User: The target is a helix-turn-helix domain-containing protein from Streptomyces: MSVHLLFAAADLSPRQVTPLQKLALMKIADSADDQTRISTPTLQRIASWAGVSENQADEIVWELAESGLLAVDRHEDEVSYRVFPDGVPSLRHR

The starting binder is a nanobody: EVQLVESGGGLVQAGGSLRLSCVASGIALKYAVMAWYRQPPGNERDWVATIKRRGTEYADSVKGRFTVSRDNAKNTLYLQMNSLEPEDTATYYCWDKARQIWGQGTLVTVSS

The two are predicted to dock like this:
Amino acid sequence: MSVHLLFAAADLSPRQVTPLQKLALMKIADSADDQTRISTPTLQRIASWAGVSENQADEIVWELAESGLLAVDRHEDEVSYRVFPDGVPSLRHR
Amino acid sequence: EVQLVESGGGLVQAGGSLRLSCVASGIALKYAVMAWYRQPPGNERDWVATIKRRGTEYADSVKGRFTVSRDNAKNTLYLQMNSLEPEDTATYYCWDKARQIWGQGTLVTVSS
Repeated sequence: MSVHLLFAAADLSPRQVTPLQKLALMKIADSADDQTRISTPTLQRIASWAGVSENQADEIVWELAESGLLAVDRHEDEVSYRVFPDGVPSLRHR
Repeated sequence: EVQLVESGGGLVQAGGSLRLSCVASGIALKYAVMAWYRQPPGNERDWVATIKRRGTEYADSVKGRFTVSRDNAKNTLYLQMNSLEPEDTATYYCWDKARQIWGQGTLVTVSS
């Protein structure tokens, strides 16, 4: 759980995210490890938090990924999220 | 763990076709914004195409000849290149926007 990342998500402006996008990102960030930024909520948990269907939550995940606010990792059939409510990480070089 | 690997490059005659592949390890390709770039010999990398959830965009120089697609089950991005011209000779790279990572590239040589 990361209070720091949660509040960074909450501080995003209306020009950056819609209300539903913000709620979903806040849940993903709430569940994230503060140091690794890795979060593993189920799509069901994200949907419940944002008050939407799972299909709508999946759509929101796509939108957040397109804006660069999260990256979706895959290990076999398991997904996890990395959250960047404060910007795209500069630590992606070698 | 997170890695992009291009393949499918080679030597082809002008007017021919090639399909490039980019296998994405550790990335959920379904949700990714991915791009193809190319670097002609002695030049900078040029944008070729971008694929998003709901659409693709192409550089004017390749529009109508190149098509980007993805296979989410195989976690693989494709670039279908038709009507190849010598000016298409380059090392082709796939790129993941969110992580800002590149593959190692695959060389395409188009002979006249």

Where do they meet?

Expert: On an acidic target helix carrying Asp58, Glu59, Trp62 and Glu66, and a neighbouring strand running through Ala71 to His75. In the binder's CDR1, Gly26 and Ala28 pair with the strand's backbone, while Tyr31 rests against both helix and strand. CDR2 faces the helix, and CDR3 reaches the strand. Numbering is sequential along each chain, not by an antibody scheme. All structures and binding effects here are predicted, not measured.

User: What does R99K do in the first trial?

Expert: R99K is predicted to diminish binding, so the starting design remains the incumbent, the best so far. Binder Arg99 in CDR3 lies against target Ala71, hydrogen-bonds to the Val72 backbone and forms a salt bridge with Asp73. Lysine keeps the charge yet yields no reliable pose, suggesting that arginine's broad guanidinium group matters.

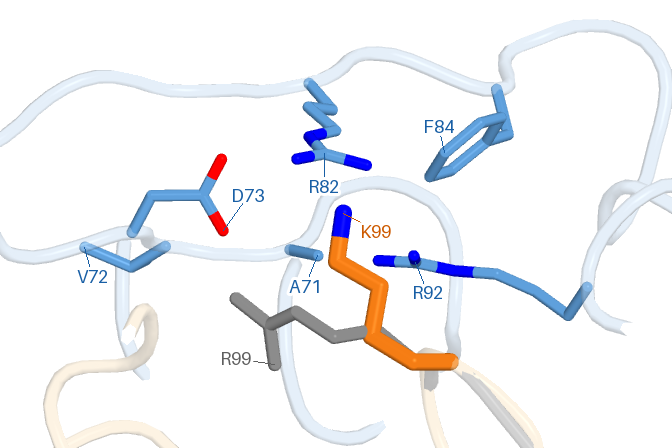
R99K is overlaid on the incumbent's pose near target Ala71, Val72 and Asp73, with the old side chain gray, the new one orange and target residues blue. These views use one predicted model apiece and draw its polar contacts as dashes; a bond that most other predictions lack is treated as absent in the text.

User: What about I27Y with R53W?

Expert: The pair ranks lower. Binder Ile27 only grazes the target, whereas Arg53 in CDR2 contacts target Trp62 and pairs with Glu59. The variant cannot be placed with confidence. Removing a positive charge beside the acidic helix is a plausible cause, though either mutation could contribute.

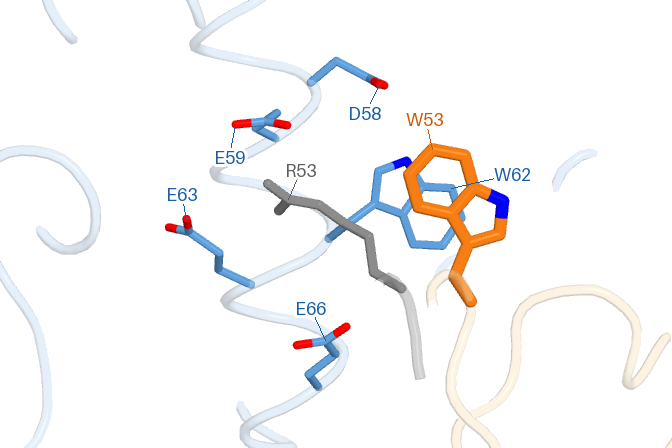
R53W is shown with target Asp58, Glu59 and Trp62.

User: And A28D, L29F and K54 in place of arginine, R54K?

Expert: Together they are expected to enhance affinity, and all enter the incumbent. Binder Asp28 keeps the backbone hydrogen bond to target Val72 and adds a salt bridge to Arg74. Binder Phe29, like the leucine before it, makes no steady contact, and Lys54 gives up the bridge to target Glu59. Elsewhere, binder Trp95 and Trp102 gain contact with target Leu91, while binder Lys30 loses its bridge to target Asp58. The new charge pair may drive the gain, but this trial does not isolate it.

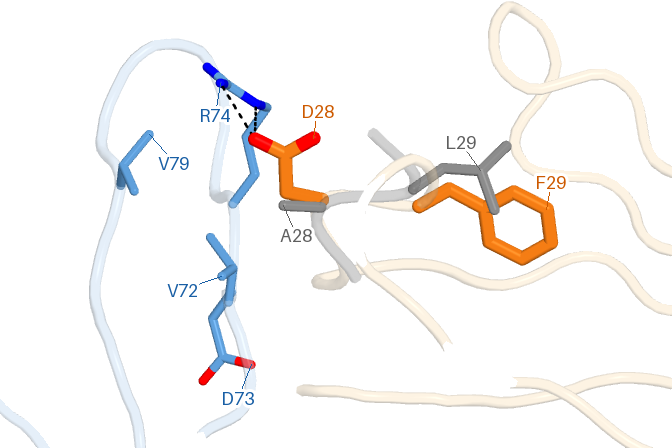
A28D and L29F are shown with target Val72, Asp73 and Arg74.

User: How do D28Q and Y31I fare?

Expert: Their predicted effect is strongly negative, and no dependable pose emerges. Glutamine removes the charge facing target Arg74. Isoleucine lacks the hydroxyl and ring of binder Tyr31, which hydrogen-bonds to target Asp58 and nestles against Val61, Trp62 and Val72. Both losses could matter.

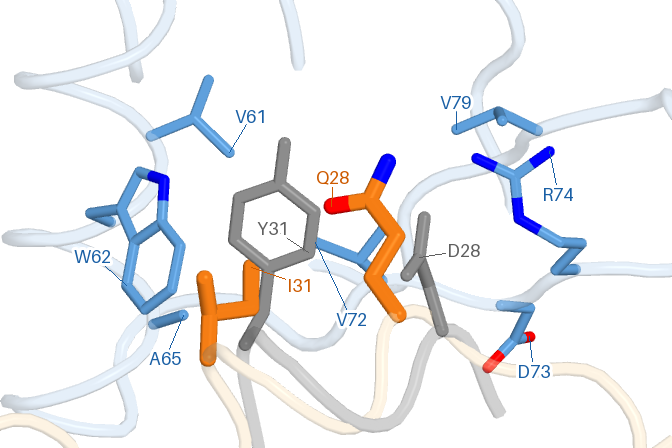
Y31I and D28Q are overlaid on the incumbent's pose near target Val61, Trp62, Val72 and Arg74.

User: What happens with D28N and R99K?

Expert: This variant ranks far lower. Asparagine resembles aspartate in shape but cannot form a salt bridge with target Arg74, and lysine repeats the earlier mutation opposite target Asp73. With no trustworthy structure, a weakened hold on the strand is only an inference.

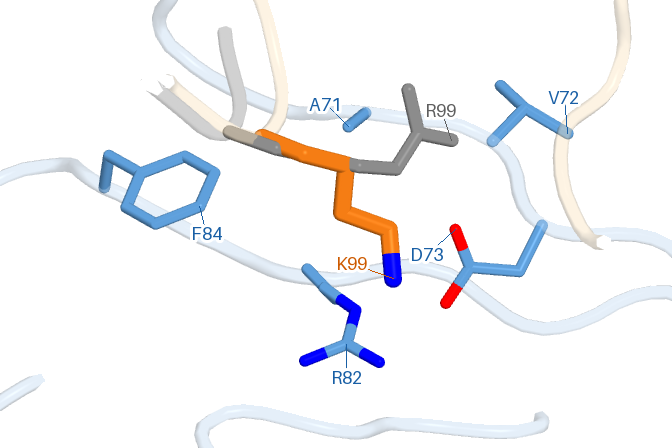
R99K is overlaid on the incumbent's pose beside target Ala71, Val72 and Asp73.

User: What about G26W with K30R?

Expert: These are predicted to boost binding, and both are carried forward. Binder Trp26 retains glycine's backbone hydrogen bond to target Arg74 and adds packing and a hydrogen bond with His75. Binder Arg30 only brushes target Trp62, where lysine had packed. Binder Arg53 and Lys54 gain salt bridges to target Asp58 and Glu59, respectively, while the contacts with target Leu91 disappear. The indole's extra surface may help, as may those shifts along the helix.

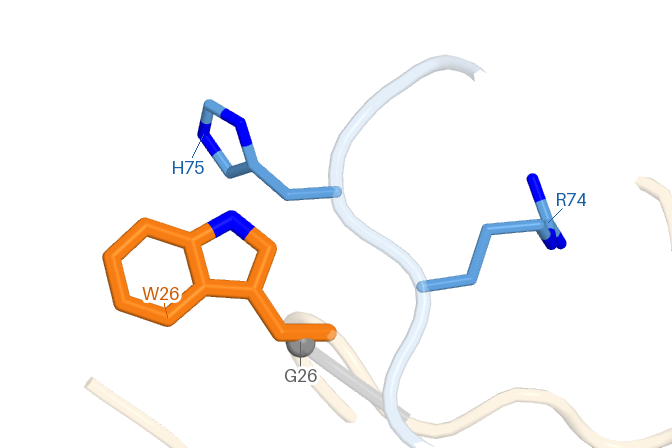
G26W is shown with target Arg74 and His75.

User: How does a trial of R53H and R99K turn out?

Expert: That combination is expected to reduce affinity sharply. Binder Arg53 now bridges target Asp58 and Glu59, which a shorter, mostly neutral histidine is unlikely to do. The binding geometry is unresolved, and since R99K was unfavorable alone, histidine's share is unknown.

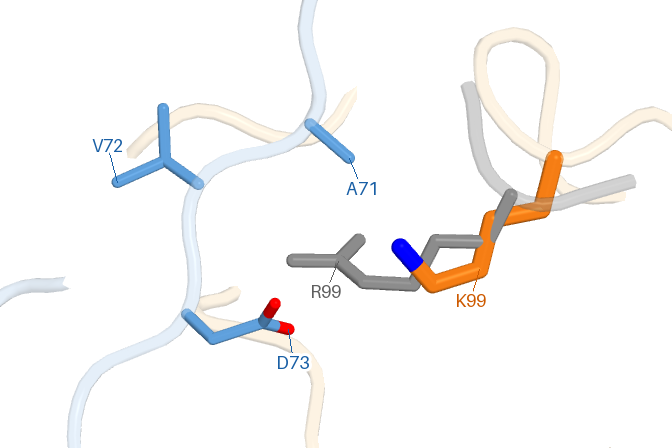
R99K is shown with target Ala71, Val72 and Asp73.

User: And W26G with D28A?

Expert: The variant is predicted to bind much more weakly. These reversions remove the ring against target His75 and the charge facing target Arg74, leaving no convincing pose. Both residues were present in the starting design, so their effect seems to depend on the surrounding sequence.

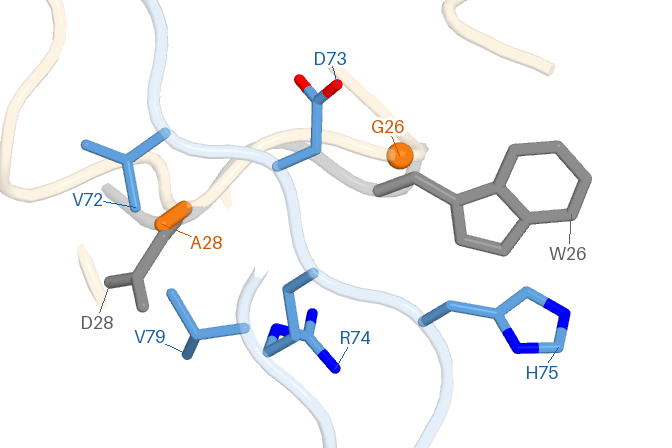
D28A and W26G are shown with target Val72, Arg74 and His75.

User: What do Y31S, K54Q and R99D do?

Expert: They rank far below the incumbent, with no settled pose. Serine removes the binder's ring between helix and strand, glutamine removes the charge paired with target Glu59, and aspartate would put an acid opposite target Asp73. Any of these could be costly.

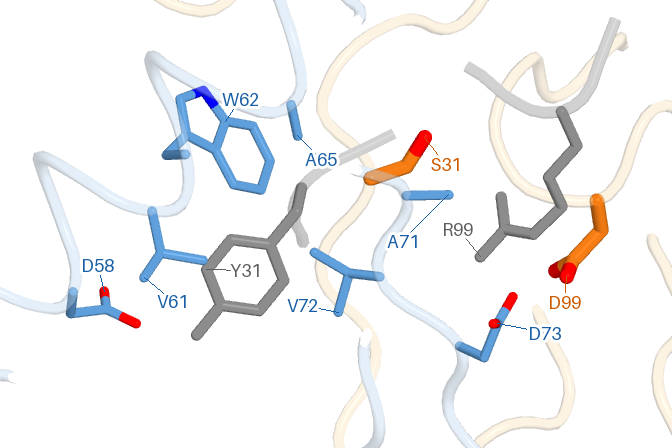
Y31S and R99D are shown with target Asp58, Trp62, Val72 and Asp73.

User: What about D28A alone?

Expert: D28A is predicted to diminish binding greatly. This isolates binder Asp28, which lies against target Val72 and Arg74 and pairs with the latter's charge. The variant has no reliable pose, but alanine could still make the backbone hydrogen bond, so the lost carboxylate is the likely cause.

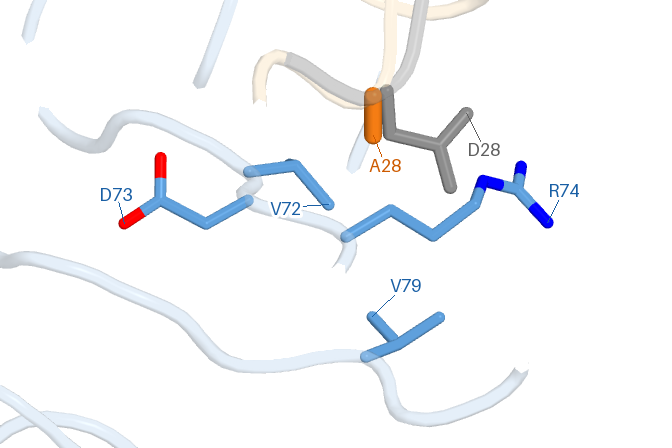
D28A is shown with target Val72, Asp73, Arg74 and Val79.

User: And D28L?

Expert: D28L also ranks far lower, and its placement is uncertain. Leucine offers more nonpolar surface to target Val72, but that apparently cannot replace the salt bridge to target Arg74.

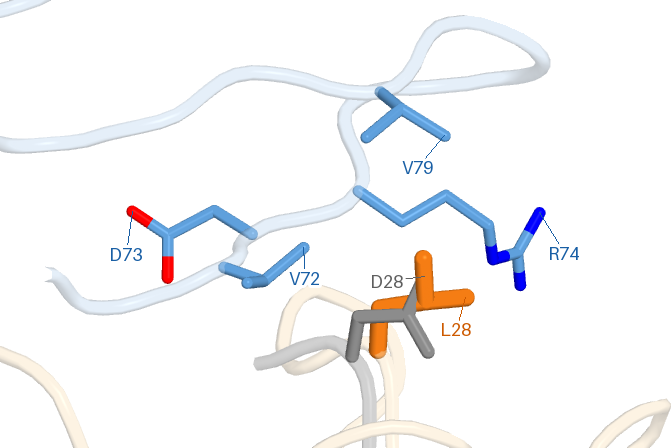
D28L is shown with target Val72, Asp73, Arg74 and Val79.

User: How about D28E with R53K?

Expert: The predicted effect is negative. Binder Glu28 reproduces aspartate's contacts, including the bridge to target Arg74. Binder Lys53 still touches target Trp62 but loses the bridges to Asp58 and Glu59. Binder Lys54 also lets go of target Glu59 and Trp62, although binder Arg30 picks up target Asp58. This points toward a looser CDR2, without ruling out a cost from glutamate.

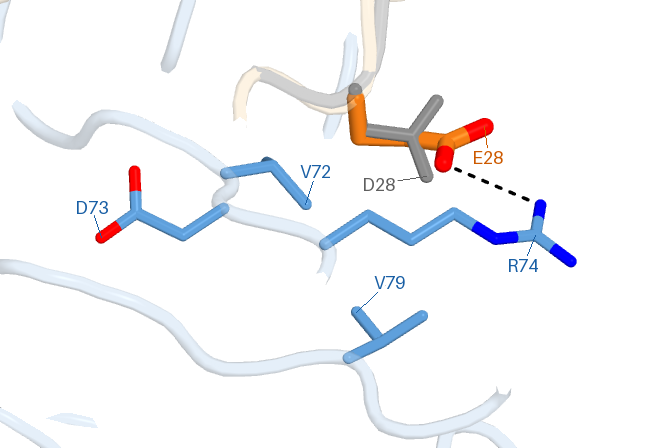
D28E is shown with target Val72, Asp73, Arg74 and Val79.

User: What follows from Y31I, V33K and R99V?

Expert: They are expected to reduce affinity greatly. Binder Val33 rests on target Glu66, where lysine might form a salt bridge, but no credible pose supports that. The other mutations remove the side chains bonded to target Asp58 and Asp73, so lysine cannot be judged separately.

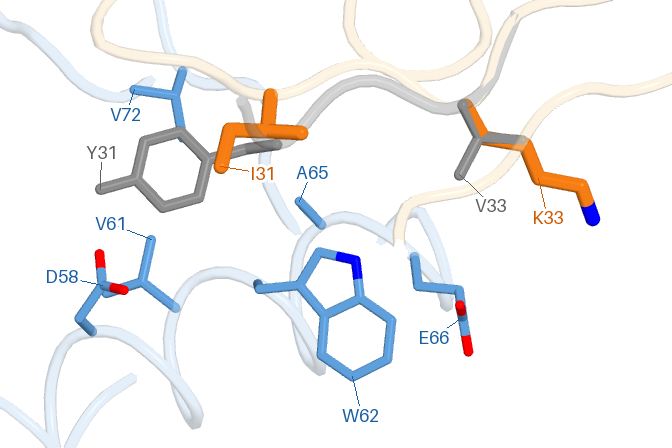
Y31I and V33K are overlaid on the incumbent's pose near target Asp58, Trp62 and Glu66.

User: And W26G with A98L?

Expert: This pair ranks far lower. Glycine gives up the packing against target His75, while leucine enlarges binder Ala98, which touches target Ala71. Lost packing or a poorly fitting leucine could be responsible, and the modelled complex is too uncertain to say which.

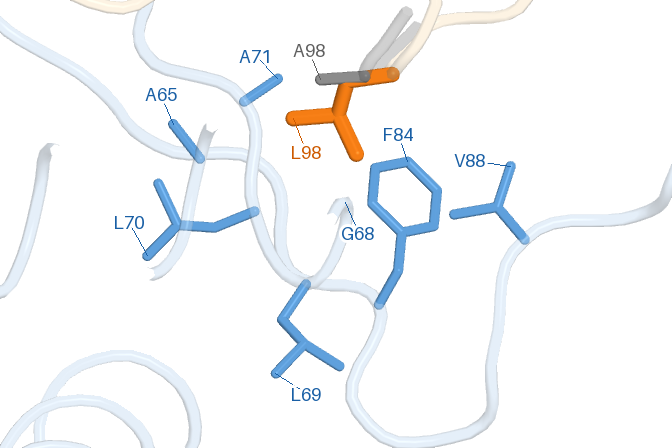
A98L is shown with target Ala65, Leu70 and Ala71.

User: What about W26T, D28W and R53F?

Expert: That design is predicted to bind far more weakly. It shrinks the side chain beside target His75 and puts neutral aromatics in place of the charges facing target Arg74, Asp58 and Glu59. No clear pose results, which fits the other trials that strip the acid from binder position 28.

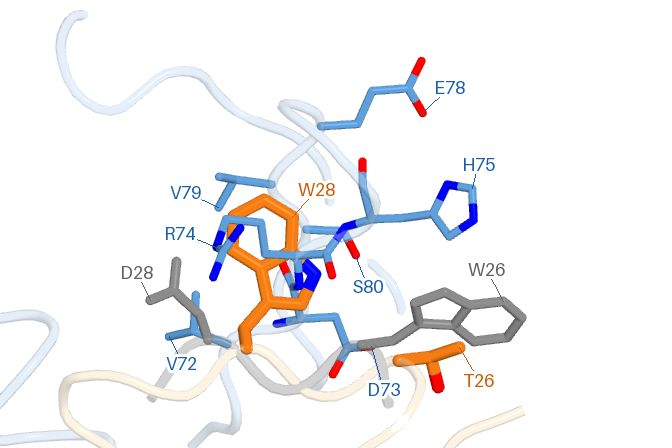
D28W and W26T are overlaid on the incumbent's pose near target Val72, Arg74 and His75.

User: What does A98I do?

Expert: A98I is predicted to boost binding and joins the incumbent. Binder Ile98 keeps the contact with target Ala71 and extends to Ala65, probably filling nonpolar space between strand and helix. Binder Val33 and Lys52 also gain contact with target Trp62, while binder Lys97 loses a hydrogen bond to the backbone of target Glu66. Isoleucine's branching may fit better than leucine's, but the leucine trial also included W26G.

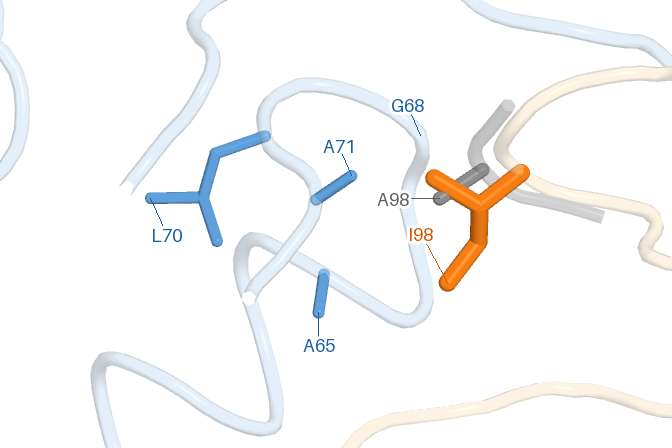
A98I is shown with target Ala65, Gly68, Leu70 and Ala71.

User: How do F29L and K54Y fare?

Expert: The variant is predicted to bind more tightly and becomes the incumbent. Binder position 29 still makes no lasting contact. Binder Tyr54 trades lysine's salt bridge with target Glu59 for a hydrogen bond and lies against both Glu59 and Trp62. A ring with a polar tip plausibly suits this patch, though F29L could contribute indirectly.

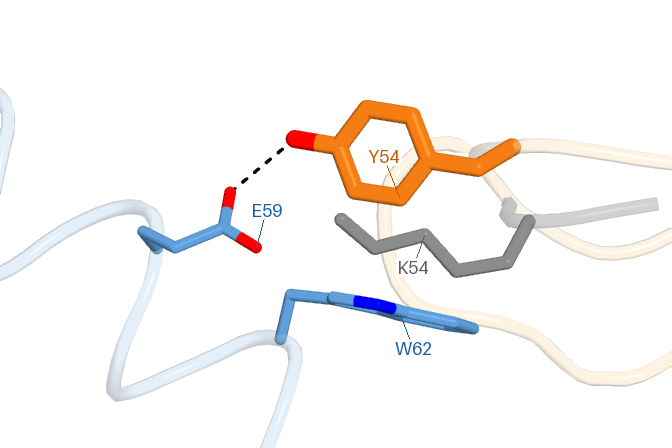
K54Y is shown with target Glu59 and Trp62.

User: And Y54Q with R99Y?

Expert: The predicted effect is strongly negative, so the incumbent stands. Binder Gln54 keeps contact with target Trp62 but loses Glu59. Binder Tyr99 touches target Ala71 and Arg82 and hydrogen-bonds to Asp73, but lacks arginine's salt bridge and its bond to the backbone of target Val72. Binder Lys97 regains its bond to target Glu66, apparently too little to compensate.

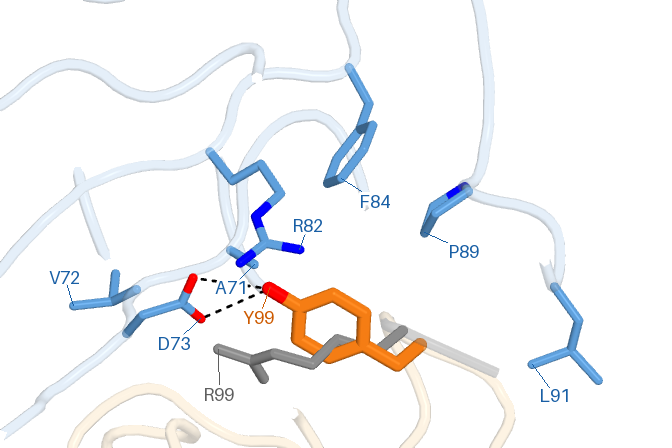
R99Y is shown with target Ala71, Val72, Asp73 and Arg82.

User: Which design comes out best overall?

Expert: The one carrying G26W, A28D, K30R, R54Y and A98I, with position 29 back at leucine. It ranks far higher than the start, and its interface is predicted with confidence.

Its sequence is: EVQLVESGGGLVQAGGSLRLSCVASWIDLRYAVMAWYRQPPGNERDWVATIKRYGTEYADSVKGRFTVSRDNAKNTLYLQMNSLEPEDTATYYCWDKIRQIWGQGTLVTVSS

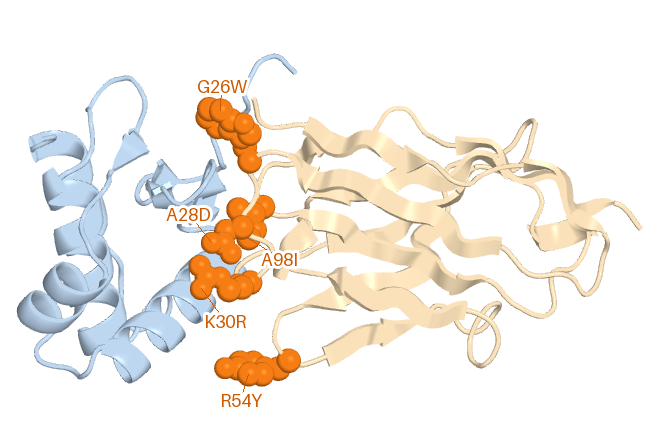
The whole complex is shown with the target pale blue, the binder pale orange and side chains that differ from the start as orange spheres.

User: What does this target want from a binder?

Expert: Along the target strand, the predictions favor backbone pairing supported by complementary charges: an acid at binder position 28 for target Arg74, and arginine at binder position 99 for target Asp73 and the Val72 backbone. They also favor binder Ile98 against target Ala65 and Ala71. Single mutations support each of these choices.

Evidence from combined mutations is less direct. It favors binder Trp26 against target His75, binder Tyr31 between helix and strand, binder Arg53 across target Asp58 and Glu59, and binder Tyr54 against target Glu59 and Trp62. Binder Arg30 has no demonstrated benefit and sits near the like charge of target Arg74.

The predictions argue against neutralizing binder Asp28 or replacing Arg99, even with lysine, and more tentatively against removing the rings at binder positions 26, 31 and 54 or substituting Arg53. Matching the target's charge appears to work best when the side chain also has the reach and hydrogen-bonding shape to use it.